Engineer: The target is the PhiRv1 phage protein from Mycobacteriaceae: MSRAIKARGRLGNAARNSPDQVDDRRRDLIEAKAADYIEKVLAQRPPLTDEQRNRLAELLRPVRKGGA

The starting minibinder is: SEIDELLEFLETDEEPTLEGLIKKMLRIAKRMGVSEKKTNRFKRRLRDIVKKGEITREVLTDRFREFLEIVLEHYEENQ

Structure prediction before any mutation:
Amino acid sequence: MSRAIKARGRLGNAARNSPDQVDDRRRDLIEAKAADYIEKVLAQRPPLTDEQRNRLAELLRPVRKGGA
Amino acid sequence: SEIDELLEFLETDEEPTLEGLIKKMLRIAKRMGVSEKKTNRFKRRLRDIVKKGEITREVLTDRFREFLEIVLEHYEENQ
Repeated sequence: MSRAIKARGRLGNAARNSPDQVDDRRRDLIEAKAADYIEKVLAQRPPLTDEQRNRLAELLRPVRKGGA
Repeated sequence: SEIDELLEFLETDEEPTLEGLIKKMLRIAKRMGVSEKKTNRFKRRLRDIVKKGEITREVLTDRFREFLEIVLEHYEENQ
């Protein structure tokens, strides 16, 4: 059973029985879903090419104030 | 909500890509008003692992978890 399925079950339980935990369980669910997504990315693709790595590095350039 | 949109994106059966995930996260964070300072920290940390080639499940998950916590905190504070 995936972490996301377990996290969704825990969120449902919190909504019924422990409302003060709902925000924490929602955070758990999103983190589990992101982990599942990342696992799918890594399982479906060969290792990143240099071109793909360069493209990601450009996408991830920090915004600098003042054009510096 | 932007959080619901993020969940729907993460649940898609479409072919997942790291570029798509990054673009979606950055777009959502910008629409929610997450500061450039916090966004740039995420970008720098992730850029470092991409340039080093340390792209493993654990490393990526940790970097995205850190940013997700910032995004979720911001969302919860603005509700």

Analyst: Every structure and binding outcome here comes from computation, not measurement.

Engineer: What happens with P16M and L46Y in the binder?

Analyst: The predicted effect is strongly negative. Binder P16 originally nestles against target Y37, K40, V41 and Q44, while binder L46 meets target L60. The candidate cannot be reliably placed on the target. Losing proline's rigidity may unsettle the loop, but either substitution could be responsible.

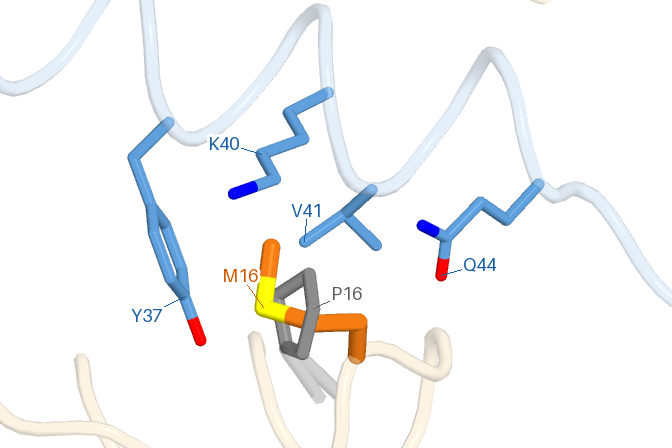
P16M near target Y37, K40, V41 and Q44, with the old side chain gray, the new one orange and target residues blue. These views use one predicted model apiece and draw its polar contacts as dashes; the description keeps to bonds found in a majority of the models.

Engineer: What about R57F, R65K and E69M in helix 4?

Analyst: Predicted binding is essentially unchanged. F57 keeps contact with target E39 and adds target R3 and A35. M69 removes a negative charge near target E31, but K65 loses the salt bridge to that glutamate. Gains and losses may cancel, and the starting design remains the current lead.

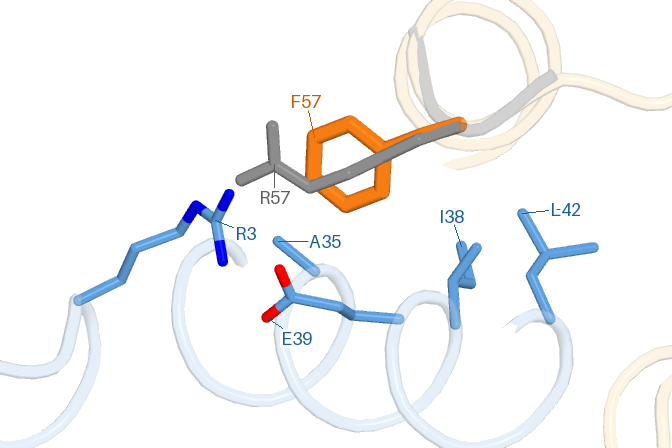
R57F with target R3, A35, I38, E39 and L42.

Engineer: And F9L, L21N and R65Q?

Analyst: This candidate ranks far lower, with no dependable bound arrangement. In the current lead, binder F9 and L21 both lie against target Y37, L21 also meets target I38, and binder R65 pairs with target E31. Polar asparagine plausibly suits that hydrophobic patch poorly, though its effect is not isolated.

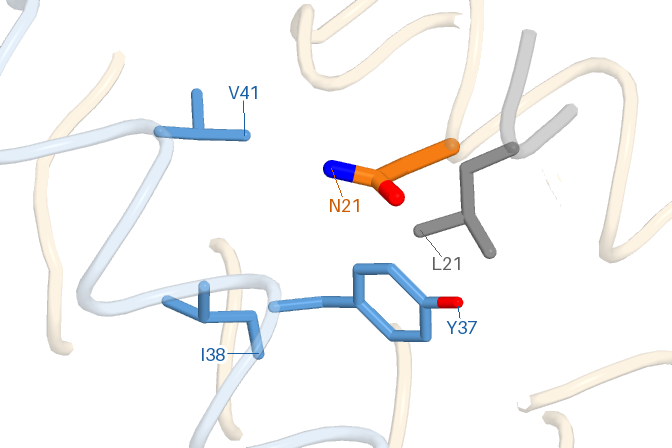
L21N beside target Y37, I38 and V41.

Engineer: How do L46V and Y75E fare?

Analyst: They are predicted to improve binding, and this becomes the current lead. The smaller V46 still touches target L60. Binder Y75 had no consistent contact, whereas E75 grazes target R27, a compatible charge. Binder V50 shifts from target R53 toward L48, and binder I55 and R57 reach target L42, suggesting a subtle repacking.

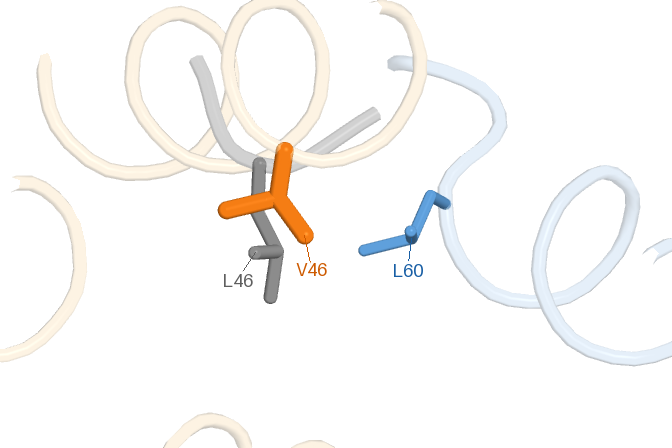
L46V next to target L60.

Engineer: What do E11K and D13N do?

Analyst: Predicted binding is much weaker. Binder E11 forms salt bridges with target R8 and K33, while K11 loses both and only brushes K33. N13 gains a hydrogen bond to target K40 where aspartate had no stable contact. Putting a positive charge beside basic target residues is the likelier problem.

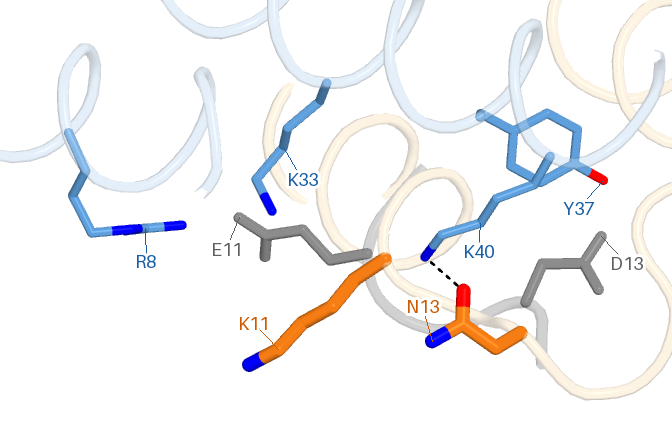
E11K and D13N with target R8, K33, Y37 and K40.

Engineer: What about L7V, E36Q and E76D?

Analyst: The predicted effect is neutral, so none is kept. V7 holds on to target I30 while trading target L29 for K33. Q36 settles against target V63, which glutamate only skimmed, and D76 preserves the salt bridge to target R27. The chemistry stays broadly similar.

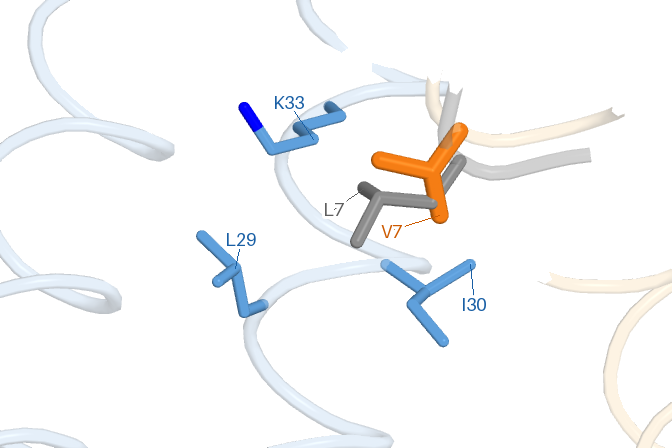
L7V beside target L29, I30 and K33.

Engineer: Suppose E36Q comes with V50I and E54Q?

Analyst: That ranks level with the current lead. I50 retains target L48 and L56 but loses valine's backbone hydrogen bond to target R53. Q36 again meets target V63, and position 54 makes no lasting contact either way. Binder R47 loses a hydrogen bond to the target backbone while binder K43 gains one, perhaps an even exchange.

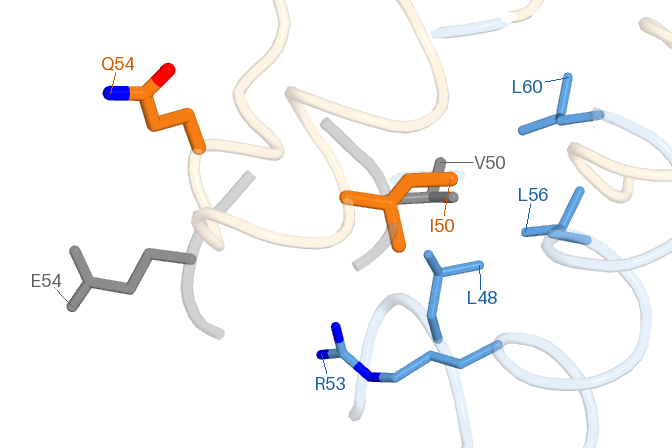
V50I and E54Q with target L48, R53, L56 and L60.

Engineer: And I3M, E19K and T61Q?

Analyst: Predicted binding hardly moves. M3 and Q61 keep their predecessors' contacts with target I30 and A35, respectively. K19 gives up the salt bridge to target R55 and leans on target L56 instead, so that charge pair appears dispensable in this combination.

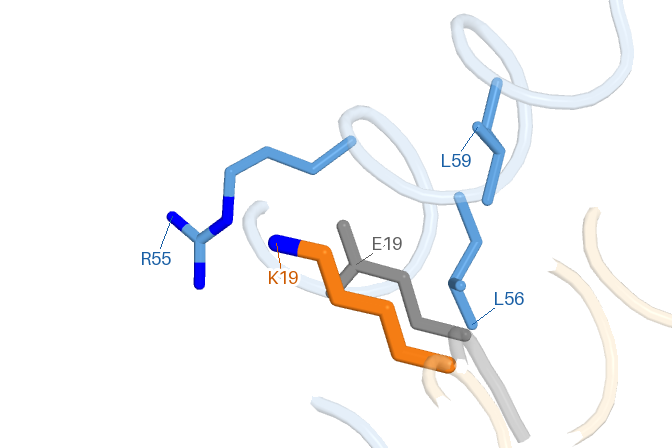
E19K near target R55, L56 and L59.

Engineer: What comes of D13N, E36K and L68Q?

Analyst: They are predicted to leave the complex about as stable, and the current lead stands. N13 again hydrogen-bonds to target K40, and K36 rests against target V63. Q68 trades leucine's packing against target I30 and E31 for glancing contacts with target R27 and I30. Since D13N is tolerated here, E11K looks more responsible for the earlier drop.

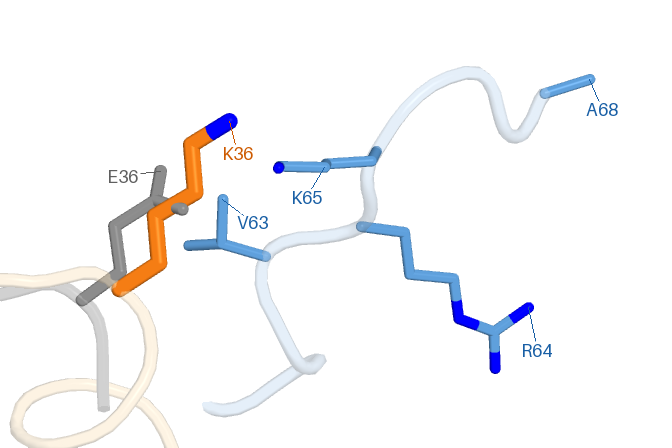
E36K with target V63, R64, K65 and A68.

Engineer: How about K43R, V46F and L60Y?

Analyst: Predicted binding is stronger, and all three enter the current lead. R43 keeps lysine's contact with target L60 and adds hydrogen bonds to the backbone of target L59 and R61, a task suited to its guanidinium group. F46 also meets target L60, while binder Y60 covers target I38 and L42 as leucine did. The rings may fill these hydrophobic patches more fully, but the credit is shared.

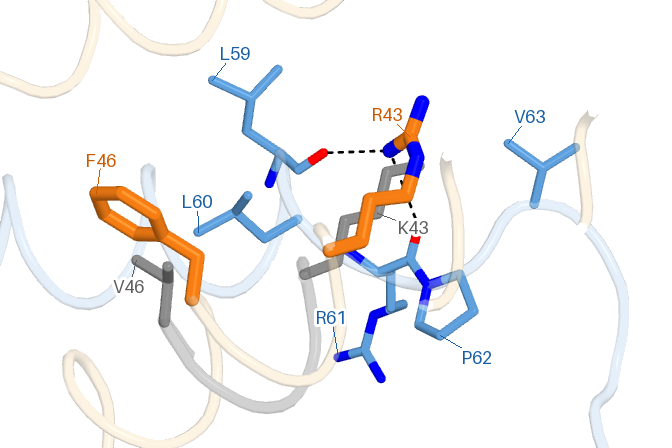
K43R and V46F along target L59, L60, R61, P62 and V63.

Engineer: What is the effect of D4E and R63L?

Analyst: They are predicted to destabilize the complex considerably. Binder D4 forms a salt bridge with target R26 that the longer glutamate does not reproduce, and binder S1 loses its hydrogen bond to the same arginine. Binder position 63 has no regular target contact before or after, so any effect there would be indirect and is not explained by the contacts.

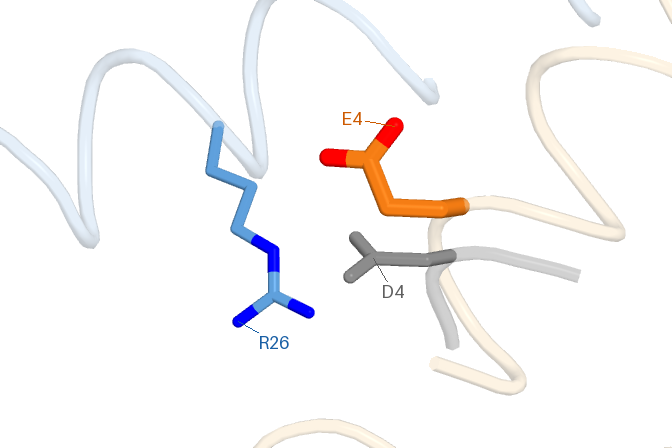
D4E near target R26.

Engineer: And P16Y, R43Y and E75Q?

Analyst: The candidate ranks far lower and has no trustworthy placement. It alters P16's fit against target Y37, K40 and V41, removes the arginine that bonds to the target backbone, and neutralizes E75, which by now pairs with target R26. Both replacements of P16 accompany a large drop, though neither comes alone.

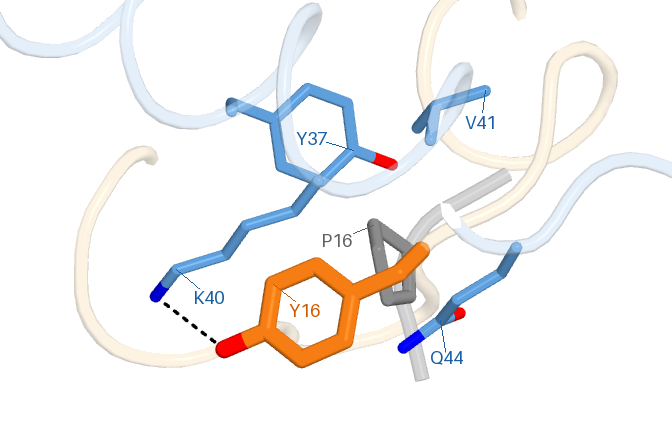
P16Y with target Y37, K40, V41 and Q44.

Engineer: What about F9T, N40W and G53E?

Analyst: These are predicted to impair binding severely, leaving the bound arrangement uncertain. In the current lead, binder F9 contacts target Y37, and binder N40 sits against target P62 while hydrogen-bonding to the backbone of target V63. Binder G53 just brushes target R53. Losing the ring, the small amide or the loop's flexible glycine could each matter.

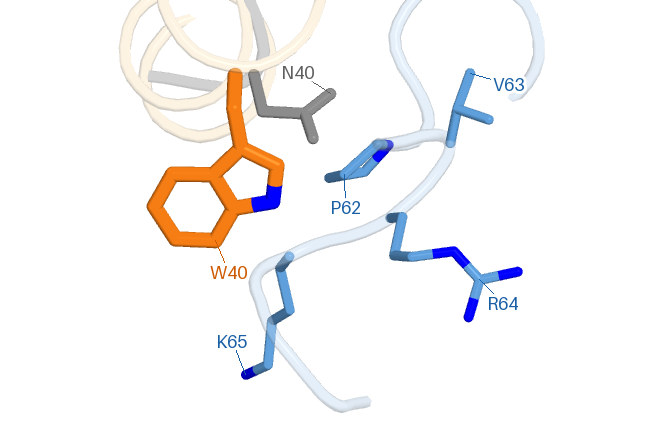
N40W beside target P62, V63, R64 and K65.

Engineer: How do L7M, E11D and E69D turn out?

Analyst: The predicted effect is positive, making this the current lead. M7 covers target L29, I30 and K33, just as leucine did. D11 forms a salt bridge with target K33, whereas E11 in the preceding lead paired with target R8. D69 keeps the bridge to target R27. Shorter acids may hold these pairs with less flexibility, although the contacts do not single out a cause.

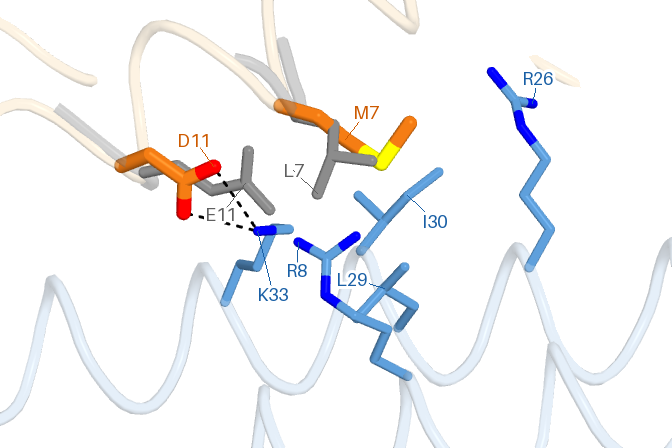
L7M and E11D with target R8, R26, L29, I30 and K33.

Engineer: What happens with E15D, T61R and D69T?

Analyst: Predicted binding is far weaker. Position 15 only grazes target Q44 with either acid. R61 replaces threonine's light contact with target A35 and I38 with a positive charge near target R3, and T69 loses the salt bridge to target R27. Added repulsion and lost attraction plausibly combine.

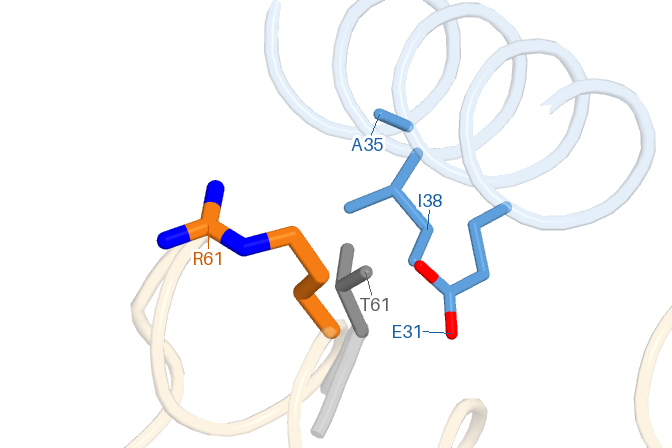
T61R near target E31, A35 and I38.

Engineer: And R43Y with Y60N?

Analyst: The pair is predicted to destabilize the complex greatly. Y43 stays against target L60 but loses arginine's contact with target V63. Binder N60 keeps target I38 but no longer reaches L42. A small polar residue probably covers that hydrophobic surface poorly, though R43Y also appears in an earlier large drop.

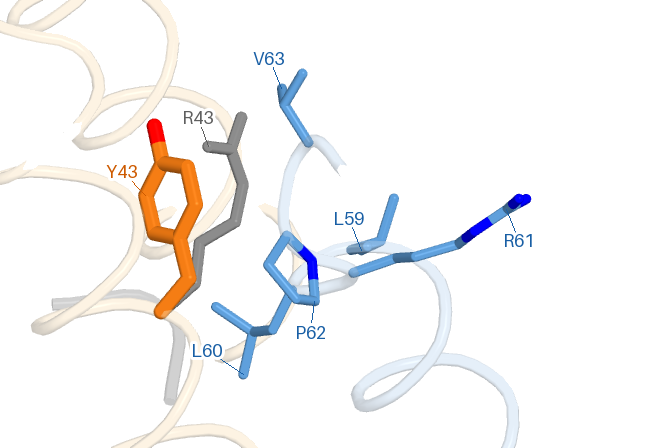
R43Y along target L59, L60, R61, P62 and V63.

Engineer: What about L26T, T56V and L72Y?

Analyst: This candidate ranks lower. T26 loses leucine's contact with target L59. V56 remains at the fringe of target L42, and Y72 lies against target R27 as leucine did. Reduced hydrophobic coverage of target L59 is a possible explanation.

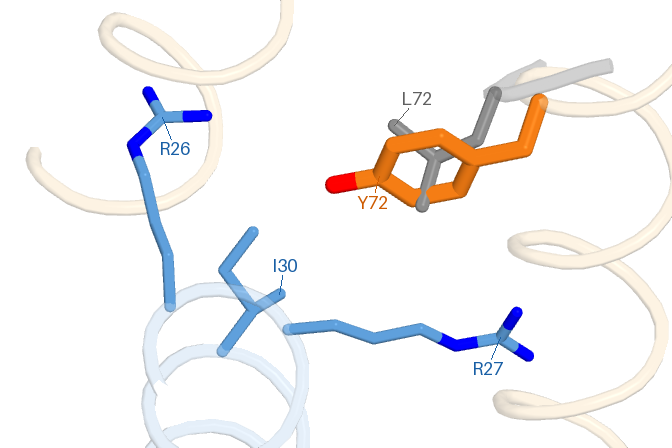
L72Y with target R26, R27 and I30.

Engineer: Which design ranks highest overall?

Analyst: The one carrying L7M, E11D, K43R, L46F, L60Y, E69D and Y75E relative to the start. Its predicted binding is far stronger, and its modelled interface is confident: SEIDELMEFLDTDEEPTLEGLIKKMLRIAKRMGVSEKKTNRFRRRFRDIVKKGEITREVYTDRFREFLDIVLEHEEENQ

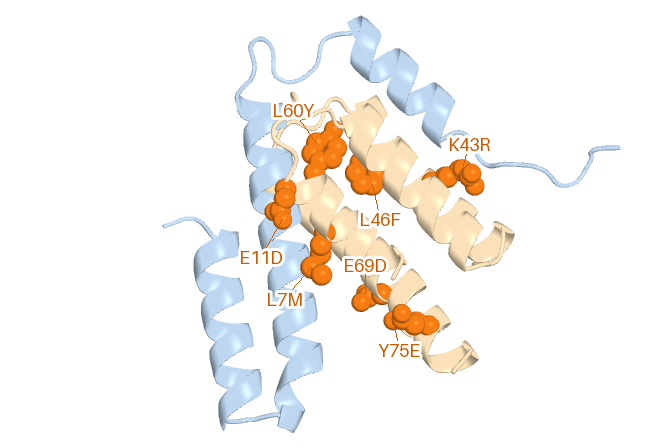
The whole final complex, with the target pale blue, the binder pale orange and side chains that differ from the start as orange spheres.

Engineer: So what does this target want from a binder?

Analyst: The predictions favor hydrophobic coverage flanked by well-placed acids. Binder M7 covers target L29 and I30, and binder F9, L10, P16 and L21 surround target Y37. Binder Y60 covers target I38 and L42, while binder I22, L26 and F46 meet the patch formed by target L59 and L60. Aspartates at binder positions 4, 11 and 69 pair with target R26, K33 and R27, respectively. Binder N40 and R47 supply hydrogen bonds to the target backbone, and arginine is favored at binder position 43.

The predictions argue against positive charge at binder positions 11 and 61, small polar residues at 9, 21, 26 and 60, and replacing P16, D4, N40 or R43. These preferences are inferences, since every substitution comes with others.